# Designing a minibinder against a DUF3887 protein

The target was a DUF3887 domain-containing protein from Rhodanobacteraceae, and the sequence used may represent a single domain. Its binding site spanned helices and neighbouring strands, mixing hydrophobic and polar side chains.

Target sequence: MKLFGLAVCLSLSAFMGAAHGETPCETASTRLLDALDRGDYAGATVDFDTTMKAKLSADTLSQVWQAIPPQFGERGAREPVQTTQLGEHSVVLTPLHYGQQMIDAQVTCAADGKITGFFIKPHH

Starting binder, 66 residues: MSEKLKSYLKVGADIAFLSIGPPGPSSDELFNDWFEMLKKRMTDLSEEELEEFRREFKKIWDKENQ

The predicted pose of the binder on its target:
């Protein structure tokens, strides 16, 4: 019977993961921000290198992240990331809407994809 | 210090707390970026008040980022 069939089976599997093309640092940045957005501050540190884990605890992340909306407005959309290189480090900048302004979350990674820095900056 | 200035400094203190981790730019560059962003919102301050705000905000900033 050939209604459709099988043919369909097809494709499927074709490519769920192929659409992205993200670098390791872009992936780490997205995971960090996704964890922060769901209140999983311990999970937000999973890609931190040893120095970052020592400097920026889950408790500190919780304080920092929750302080933003009272100051600047409710969190809105993310804009597409902007990725550059600074020596051997990748730098991923994610513009975030807060009320009527934007603030950038900057994530810096080593060549192995671990996060070496995290900054909140005025958007320019 | 006026109550208006104290209210703005509370915002500055919260922002200083938000600056966590090693900055890509120097700490002074990041401070200046934040000051310029806040300056645009503090249109009711005289130049004298704005200078006082900047001095007090810098003290808070340096305490949190030392």
């Amino acid at each position: 019977m050939k209604l459709f069939g099988l043919a369909v089976c097809l494709s499927l599997s074709a490519f769920m993961g192929a659409a992205h093309g993200e670098t390791p640092c872009e992936t780490a940045s997205t995971r960090l921000l996704d964890a922060l957005d769901r209140g999983d501050y311990a999970g937000a540190t999973v890609d931190f290198d040893t120095t970052m884990k020592a400097k920026l605890s889950a408790d500190t992340l919780s304080q920092v992240w929750q302080a933003i909306p009272p100051q600047f407005g409710e969190r809105g959309a993310r804009e597409p990331v902007q990725t550059t290189q600074l020596g051997e480090h990748s730098v991923v900048l994610t513009p975030l809407h807060y009320g009527q302004q934007m603030i950038d979350a900057q994530v810096t990674c080593a060549a192995d994809g671990k996060i070496t820095g995290f900054f909140i900056k005025p958007h320019h | 210090m006026s109550e208006k200035l104290k209210s703005y400094l509370k915002v500055g203190a919260d922002i200083a707390f938000l600056s966590i981790g090693p900055p890509g730019p120097s700490s002074d560059e990041l401070f200046n970026d934040w000051f310029e962003m806040l300056k645009k919102r503090m249109t009711d301050l005289s130049e004298e008040e704005l200078e006082e705000f900047r001095r007090e905000f810098k003290k808070i900033w340096d305490k949190e980022n030392q």

The binder met this site with two helices and the loop between them. Its first helix lay against target Gln63, Gln71 and Phe72, its loop against Leu56 and Val64, and its second helix against Phe72, Ile103 and Pro122. Throughout, residues numbered below 50 belong to the binder and those above 50 to the target.

All structures and outcomes here were predicted by computation, and none was checked by experiment. Each trial introduced mutations into the best design so far, called the reference.

## Trial 1

Asp14→Leu/Arg41→Asn left predicted affinity about the same, so the starting design remained the reference. In the first helix, Leu14 packed against target Val64, whereas the aspartate had hydrogen-bonded to Gln71. In the second helix, Asn41 traded the arginine's contact with Phe72 for a hydrogen bond to the Gln71 backbone. Gains and losses may have cancelled.

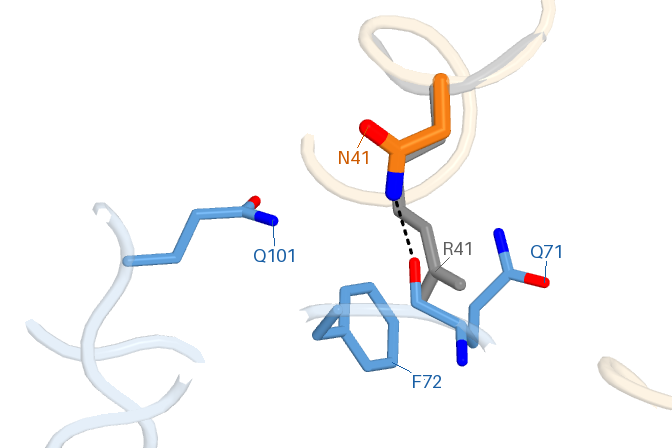
Arg41→Asn near Gln71, Phe72 and Gln101, with the old binder laid onto the new pose, the old side chain gray, the new one orange and target residues blue. Here and below, any dashes link polar atoms that lie close in one sampled model; the text follows the consensus of the predictions, so the two can differ.

## Trial 2

Asp14→Leu/Pro23→Leu/Arg41→Asn gave a better predicted binder and became the reference. Loop residue Pro23 had only grazed target Phe119. Leu23 settled against Leu86, His89, Val91 and Thr108, with a backbone hydrogen bond to Gln106. Only this mutation distinguished the design from trial 1, so it earned the credit in this background, probably by covering a partly hydrophobic patch on the strands.

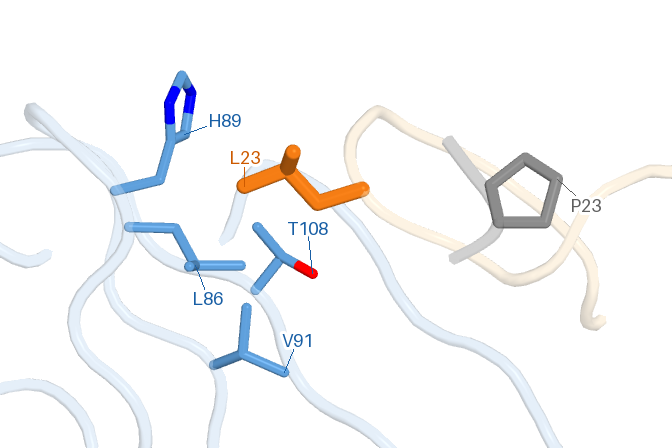
Pro23→Leu beside target Leu86, His89, Val91 and Thr108, with the old binder laid onto the new pose.

## Trial 3

With Val11→Phe/Pro22→Ala/Trp34→Phe, predicted affinity fell sharply. In the second helix, Trp34 had reached target Phe72 and Ile103 and hydrogen-bonded to the Ile120 backbone. Phenylalanine, smaller and without a ring NH, lost these interactions. Ala22 gave up packing against Thr116. Phe11 spread further across the target's helical surface than valine had, apparently without compensating.

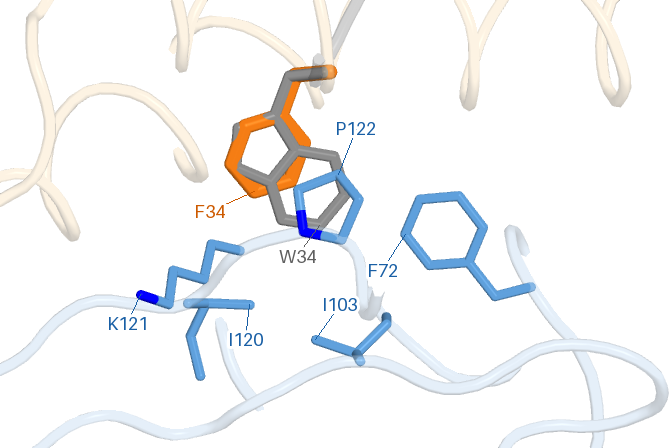
Trp34→Phe among target Phe72, Ile103, Ile120, Lys121 and Pro122.

## Trial 4

Leu18→Glu/Leu23→Gln/Asn41→Lys was predicted to bind far worse. Loop residue Leu18 had nestled among target Leu56, Val64, Phe118 and Ile120, whereas glutamate made no lasting contact, plausibly because burying a charge there is costly. Gln23 lost Leu86 and Val91, and Lys41 lost the hydrogen bond to Gln71. Any of these could have contributed.

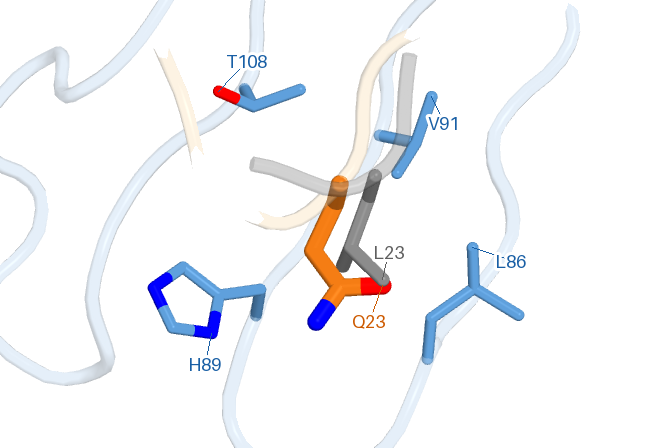
Leu23→Gln beside target Leu86, His89, Val91 and Thr108.

## Trial 5

Gly24→Leu/Trp34→Tyr underperformed badly in silico. The binder could not be placed reliably, so its new contacts were unknown. Tyrosine may have been a poor substitute for the broad indole of Trp34. Gly24 had hardly touched the target, but its flexibility may have mattered to the loop's shape.

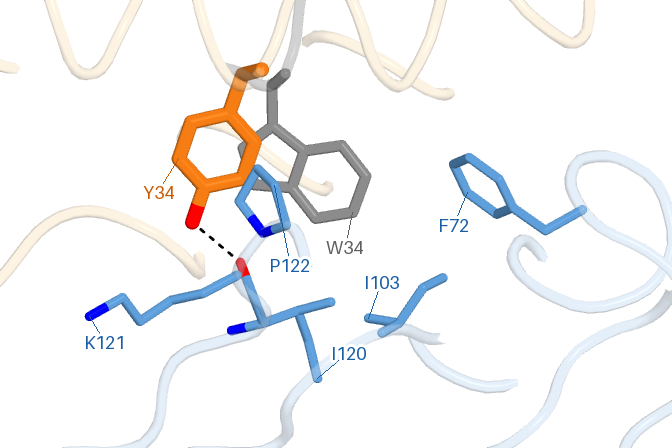
Trp34→Tyr with target Phe72, Ile103 and Ile120.

## Trial 6

Pro22→His/Pro25→Arg/Trp34→Val was a much poorer predicted binder. Again, no trustworthy bound structure emerged. In the reference, Pro22 had rested on target Thr116 and Pro25 on Lys121. Replacing the prolines may have loosened the loop, and valine was probably too small to cover the tryptophan's site.

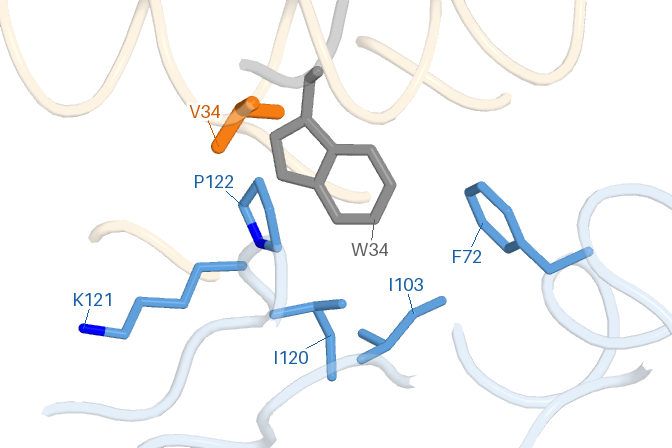
Trp34→Val with target Phe72, Ile103 and Pro122.

## Trial 7

Ile15→Ser/Ile20→Leu/Leu38→Arg caused a large fall in predicted affinity. Ser15, in the first helix, lost contact with target Phe72. Loop residue Ile20 had packed against Met52, Lys55 and Leu56 and paired its backbone with Phe118, but leucine merely brushed Phe119, despite its equal size. Arg38 kept the leucine's partners and added a hydrogen bond to Gln71, which seemingly could not offset the losses.

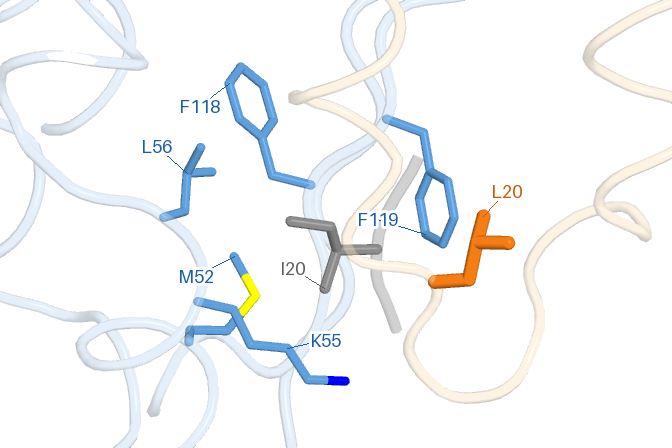
Ile20→Leu near target Met52, Lys55, Leu56, Phe118 and Phe119.

## Trial 8

Leu18→Phe/Ile20→Val was predicted to bind worse. Phe18 reached target Trp65 but lost Leu56 and the backbone hydrogen bond with Ile120. The shorter Val20 also lost Leu56, though it stayed paired with Phe118. Both replacements were hydrophobic, suggesting that shape mattered here as well.

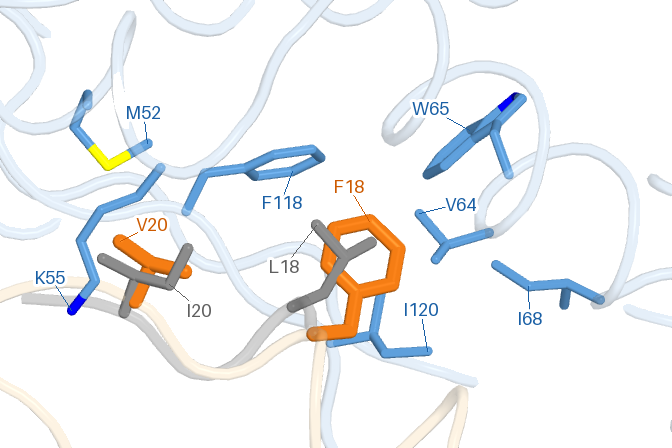
Leu18→Phe/Ile20→Val among target Met52, Val64, Trp65, Phe118 and Ile120.

## Trial 9

Ile20→Val/Leu23→Lys/Met37→Ser underperformed by a wide margin in silico. Val20 again fell short of target Leu56, and the charged Lys23 all but left the strand patch. In the second helix, Met37 had spanned Phe72, Gln101, Ile103 and Pro122, whereas serine reached only Pro122. Thinner hydrophobic packing across these sites was the likely cause.

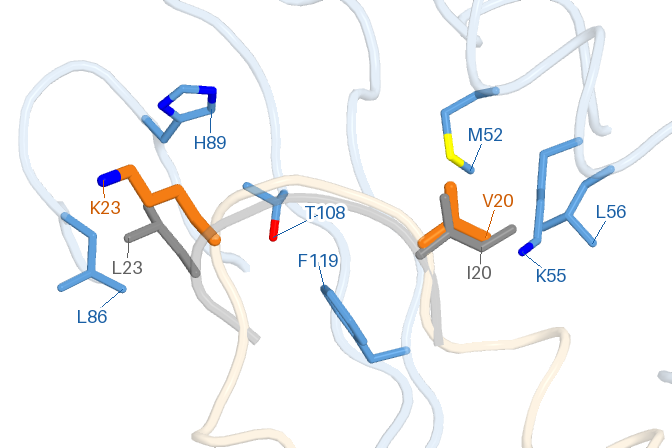
Ile20→Val/Leu23→Lys with target Met52, Leu56, Leu86 and His89.

## Trial 10

Ser19→Ile/Gly24→Ser made a poorer predicted binder. Both loop positions only skimmed the target before and after, so their own contacts did not explain the result. Nearby, however, binder Leu18, Pro22 and Leu23 lost their backbone hydrogen bonds to Ile120, Thr108 and Gln106, respectively, suggesting that the loop had shifted.

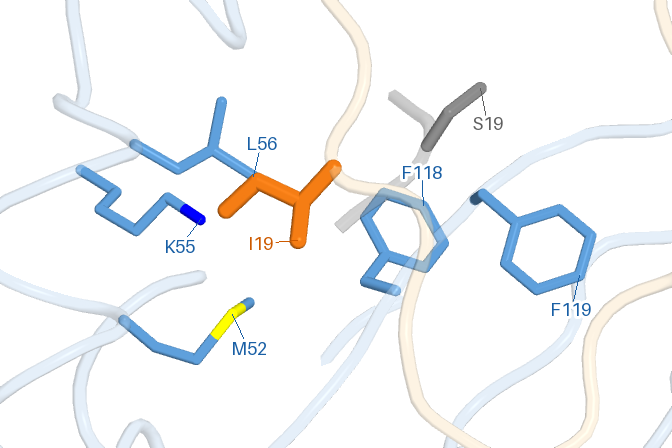
Ser19→Ile near target Leu56, Phe118 and Phe119.

## Trial 11

After Pro22→Ala/Met37→Val, predicted affinity fell steeply. Ala22 kept its hydrogen bond to target Thr108 and exchanged packing against Thr116 for a backbone hydrogen bond. Val37, like serine before it, retained only Pro122. Position 37 therefore seemed to need reach as well as hydrophobicity, although its effect was not isolated.

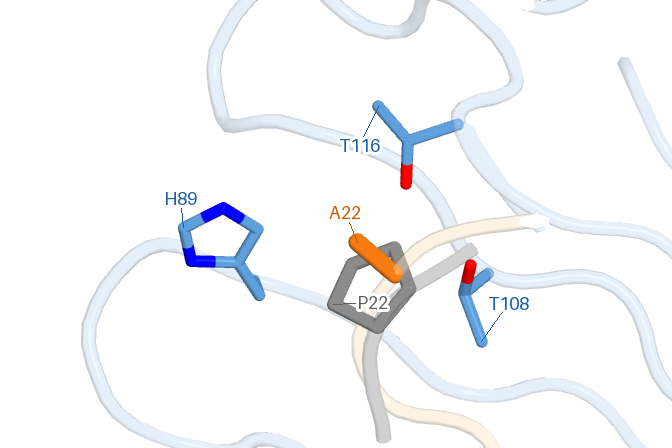
Pro22→Ala beside target His89, Thr108 and Thr116.

## Trial 12

Leu18→Trp/Ser19→Pro underperformed the reference in silico. Trp18 gained target Trp65 and Phe119 but, like phenylalanine earlier, lost Leu56 and the backbone pairing with Ile120. Pro19 picked up Leu56, while binder Leu14 came away from Gln63 and Val64. The bulky ring or the constrained proline may have displaced this stretch of the binder.

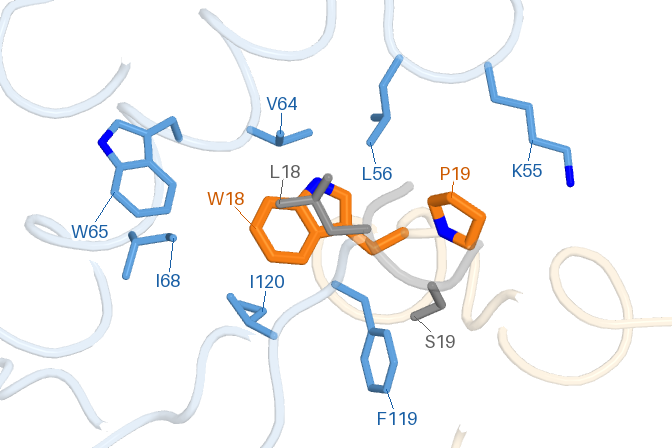
Leu18→Trp/Ser19→Pro among target Leu56, Val64, Trp65, Phe119 and Ile120.

## Trial 13

The Leu18→Ala/Pro22→Ala/Met37→Asp variant was predicted to bind much worse. Ala18 no longer reached target Leu56 or Phe118 and lost its backbone bond with Ile120. Ala22 behaved as in trial 11, and Asp37 touched only Pro122. Shortening side chains probably left hydrophobic surface uncovered, and the new charge may have added a penalty.

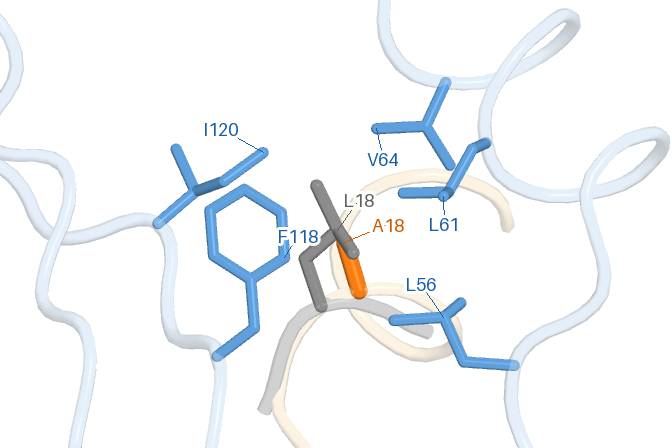
Leu18→Ala among target Leu56, Leu61, Val64, Phe118 and Ile120.

## Trial 14

Leu14→Arg/Ile20→Glu yielded a far poorer predicted binder. Glu20 formed a salt bridge with target Lys55 and stayed paired with Phe118, but abandoned Met52 and Leu56. Arg14 touched Ala67 in place of Gln63 and Val64, and binder Leu18 lost some packing too. The salt bridge apparently could not repay the lost nonpolar contact.

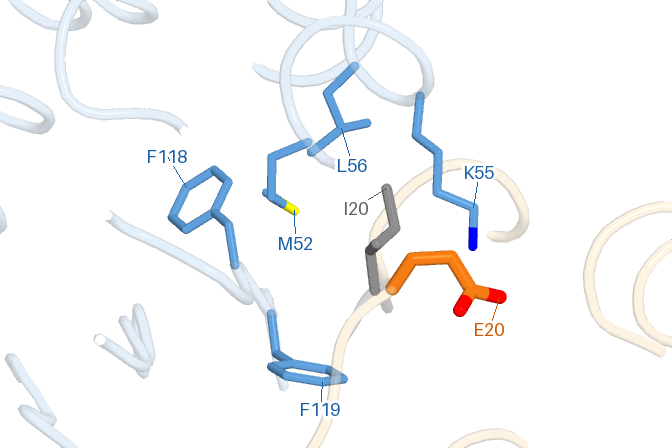
Ile20→Glu near target Met52, Lys55, Leu56 and Phe118.

## Trial 15

With Gly12→Ala/Ser19→Arg, predicted affinity rose, and both mutations entered the reference. Arg19 lay against target Phe119, which serine had scarcely reached, and arginine's long, cationic side chain generally suits aromatic rings. Ala12, like glycine, made no steady contact but may have stabilized the first helix. Either could explain the gain. Meanwhile, binder Asn41 switched its hydrogen bond from Gln71 to Gln101.

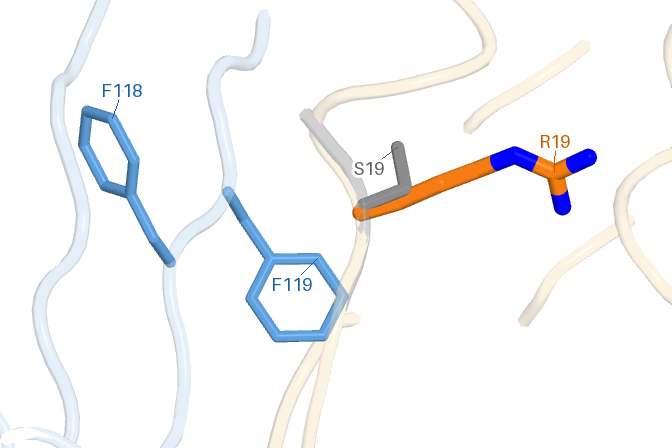
Ser19→Arg beside target Phe118 and Phe119.

## Trial 16

Ile15→Ser/Pro25→Arg/Asn41→Met greatly underperformed the new reference in silico. Its placement was too uncertain to assign contacts. Previously, Ile15 had leaned on target Phe72 and Pro25 on Phe119 and Lys121, while Asn41 had hydrogen-bonded to Gln101. Ser15 and Arg25 had each appeared in an earlier large loss, making them suspects without establishing a cause.

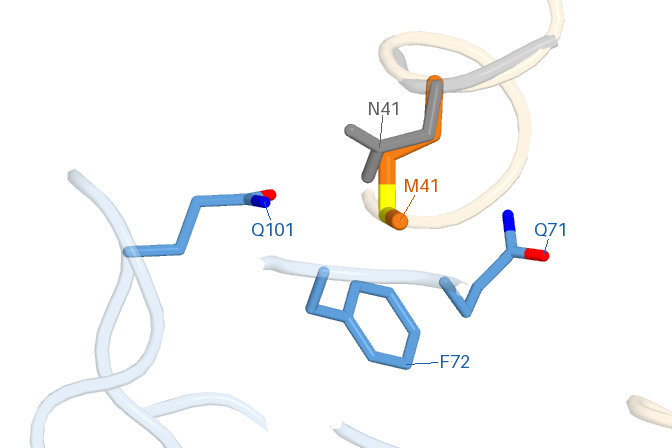
Asn41→Met near target Gln71, Phe72 and Gln101, with the variant laid onto the earlier design's pose.

## Trial 17

Phe17→Leu/Leu38→His outperformed the reference in silico and replaced it. Leu17, at the end of the first helix, kept contact with target Thr60. His38, in the second, kept Phe72 but not Gln71. The added contacts lay elsewhere: binder Tyr8 met Gln71, and Ile15 reached Ile68 and Ile120. The pair may have let the first helix sit more snugly.

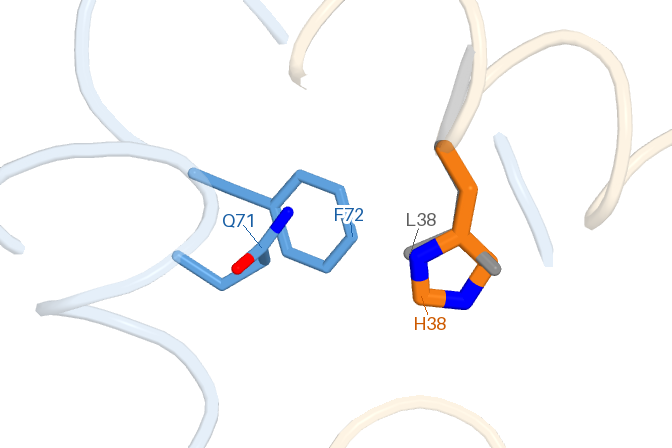
Leu38→His beside target Gln71 and Phe72.

## Trial 18

Ile15→Pro/Met37→Phe was predicted to bind far worse and was not kept. Phe37 preserved all of methionine's partners, but Pro15 lost the isoleucine's packing against target Ile68, Phe72 and Ile120. Contacts at binder Tyr8, Leu14 and Leu17 also shifted. Proline plausibly distorted the first helix, though a cost from Phe37 could not be excluded.

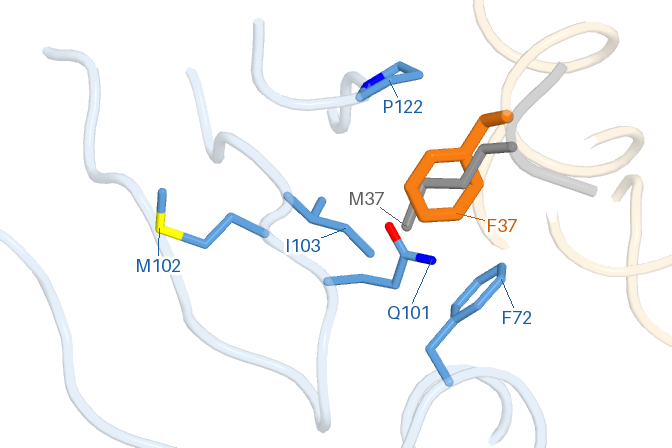
Met37→Phe among target Phe72, Gln101, Ile103 and Pro122.

## What the target wants from a binder

The best design came from trial 17 and was a far better predicted binder than the start. It carried Gly12→Ala/Asp14→Leu/Phe17→Leu/Ser19→Arg/Pro23→Leu/Leu38→His/Arg41→Asn.

Final binder: MSEKLKSYLKVAALIALLRIGPLGPSSDELFNDWFEMHKKNMTDLSEEELEEFRREFKKIWDKENQ

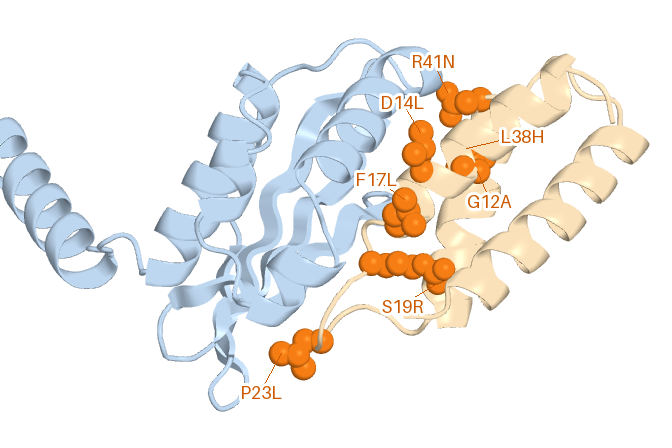
The whole final complex, with the target pale blue, the binder pale orange and side chains that differ from the start as orange spheres.

The predictions favored a binder loop that combined well-fitted aliphatic side chains with backbone hydrogen bonds to the target's strands. Leu18 sat among target Leu56, Val64, Phe118 and Ile120, while Ile20 covered Met52 and Leu56. Leu23, against Leu86, His89 and Val91, was the only improvement traceable to a single mutation. Arg19 on Phe119 was favored together with Ala12.

Around target Phe72, the predictions favored a branched hydrophobic residue at binder position 15, tryptophan at 34 for both packing and hydrogen bonding, and a long nonpolar side chain such as methionine at 37. Leu17 and His38 helped as a pair.

The predictions disfavored designs with charged or polar residues at 18, 20 or 23, aromatic rings or alanine at 18, smaller residues at 34 or 37, or serine or proline at 15. Designs replacing Pro22, Gly24 or Pro25 also fared poorly, suggesting that the loop's shape should be preserved. Because these mutations came in combinations, each individual warning remained an inference.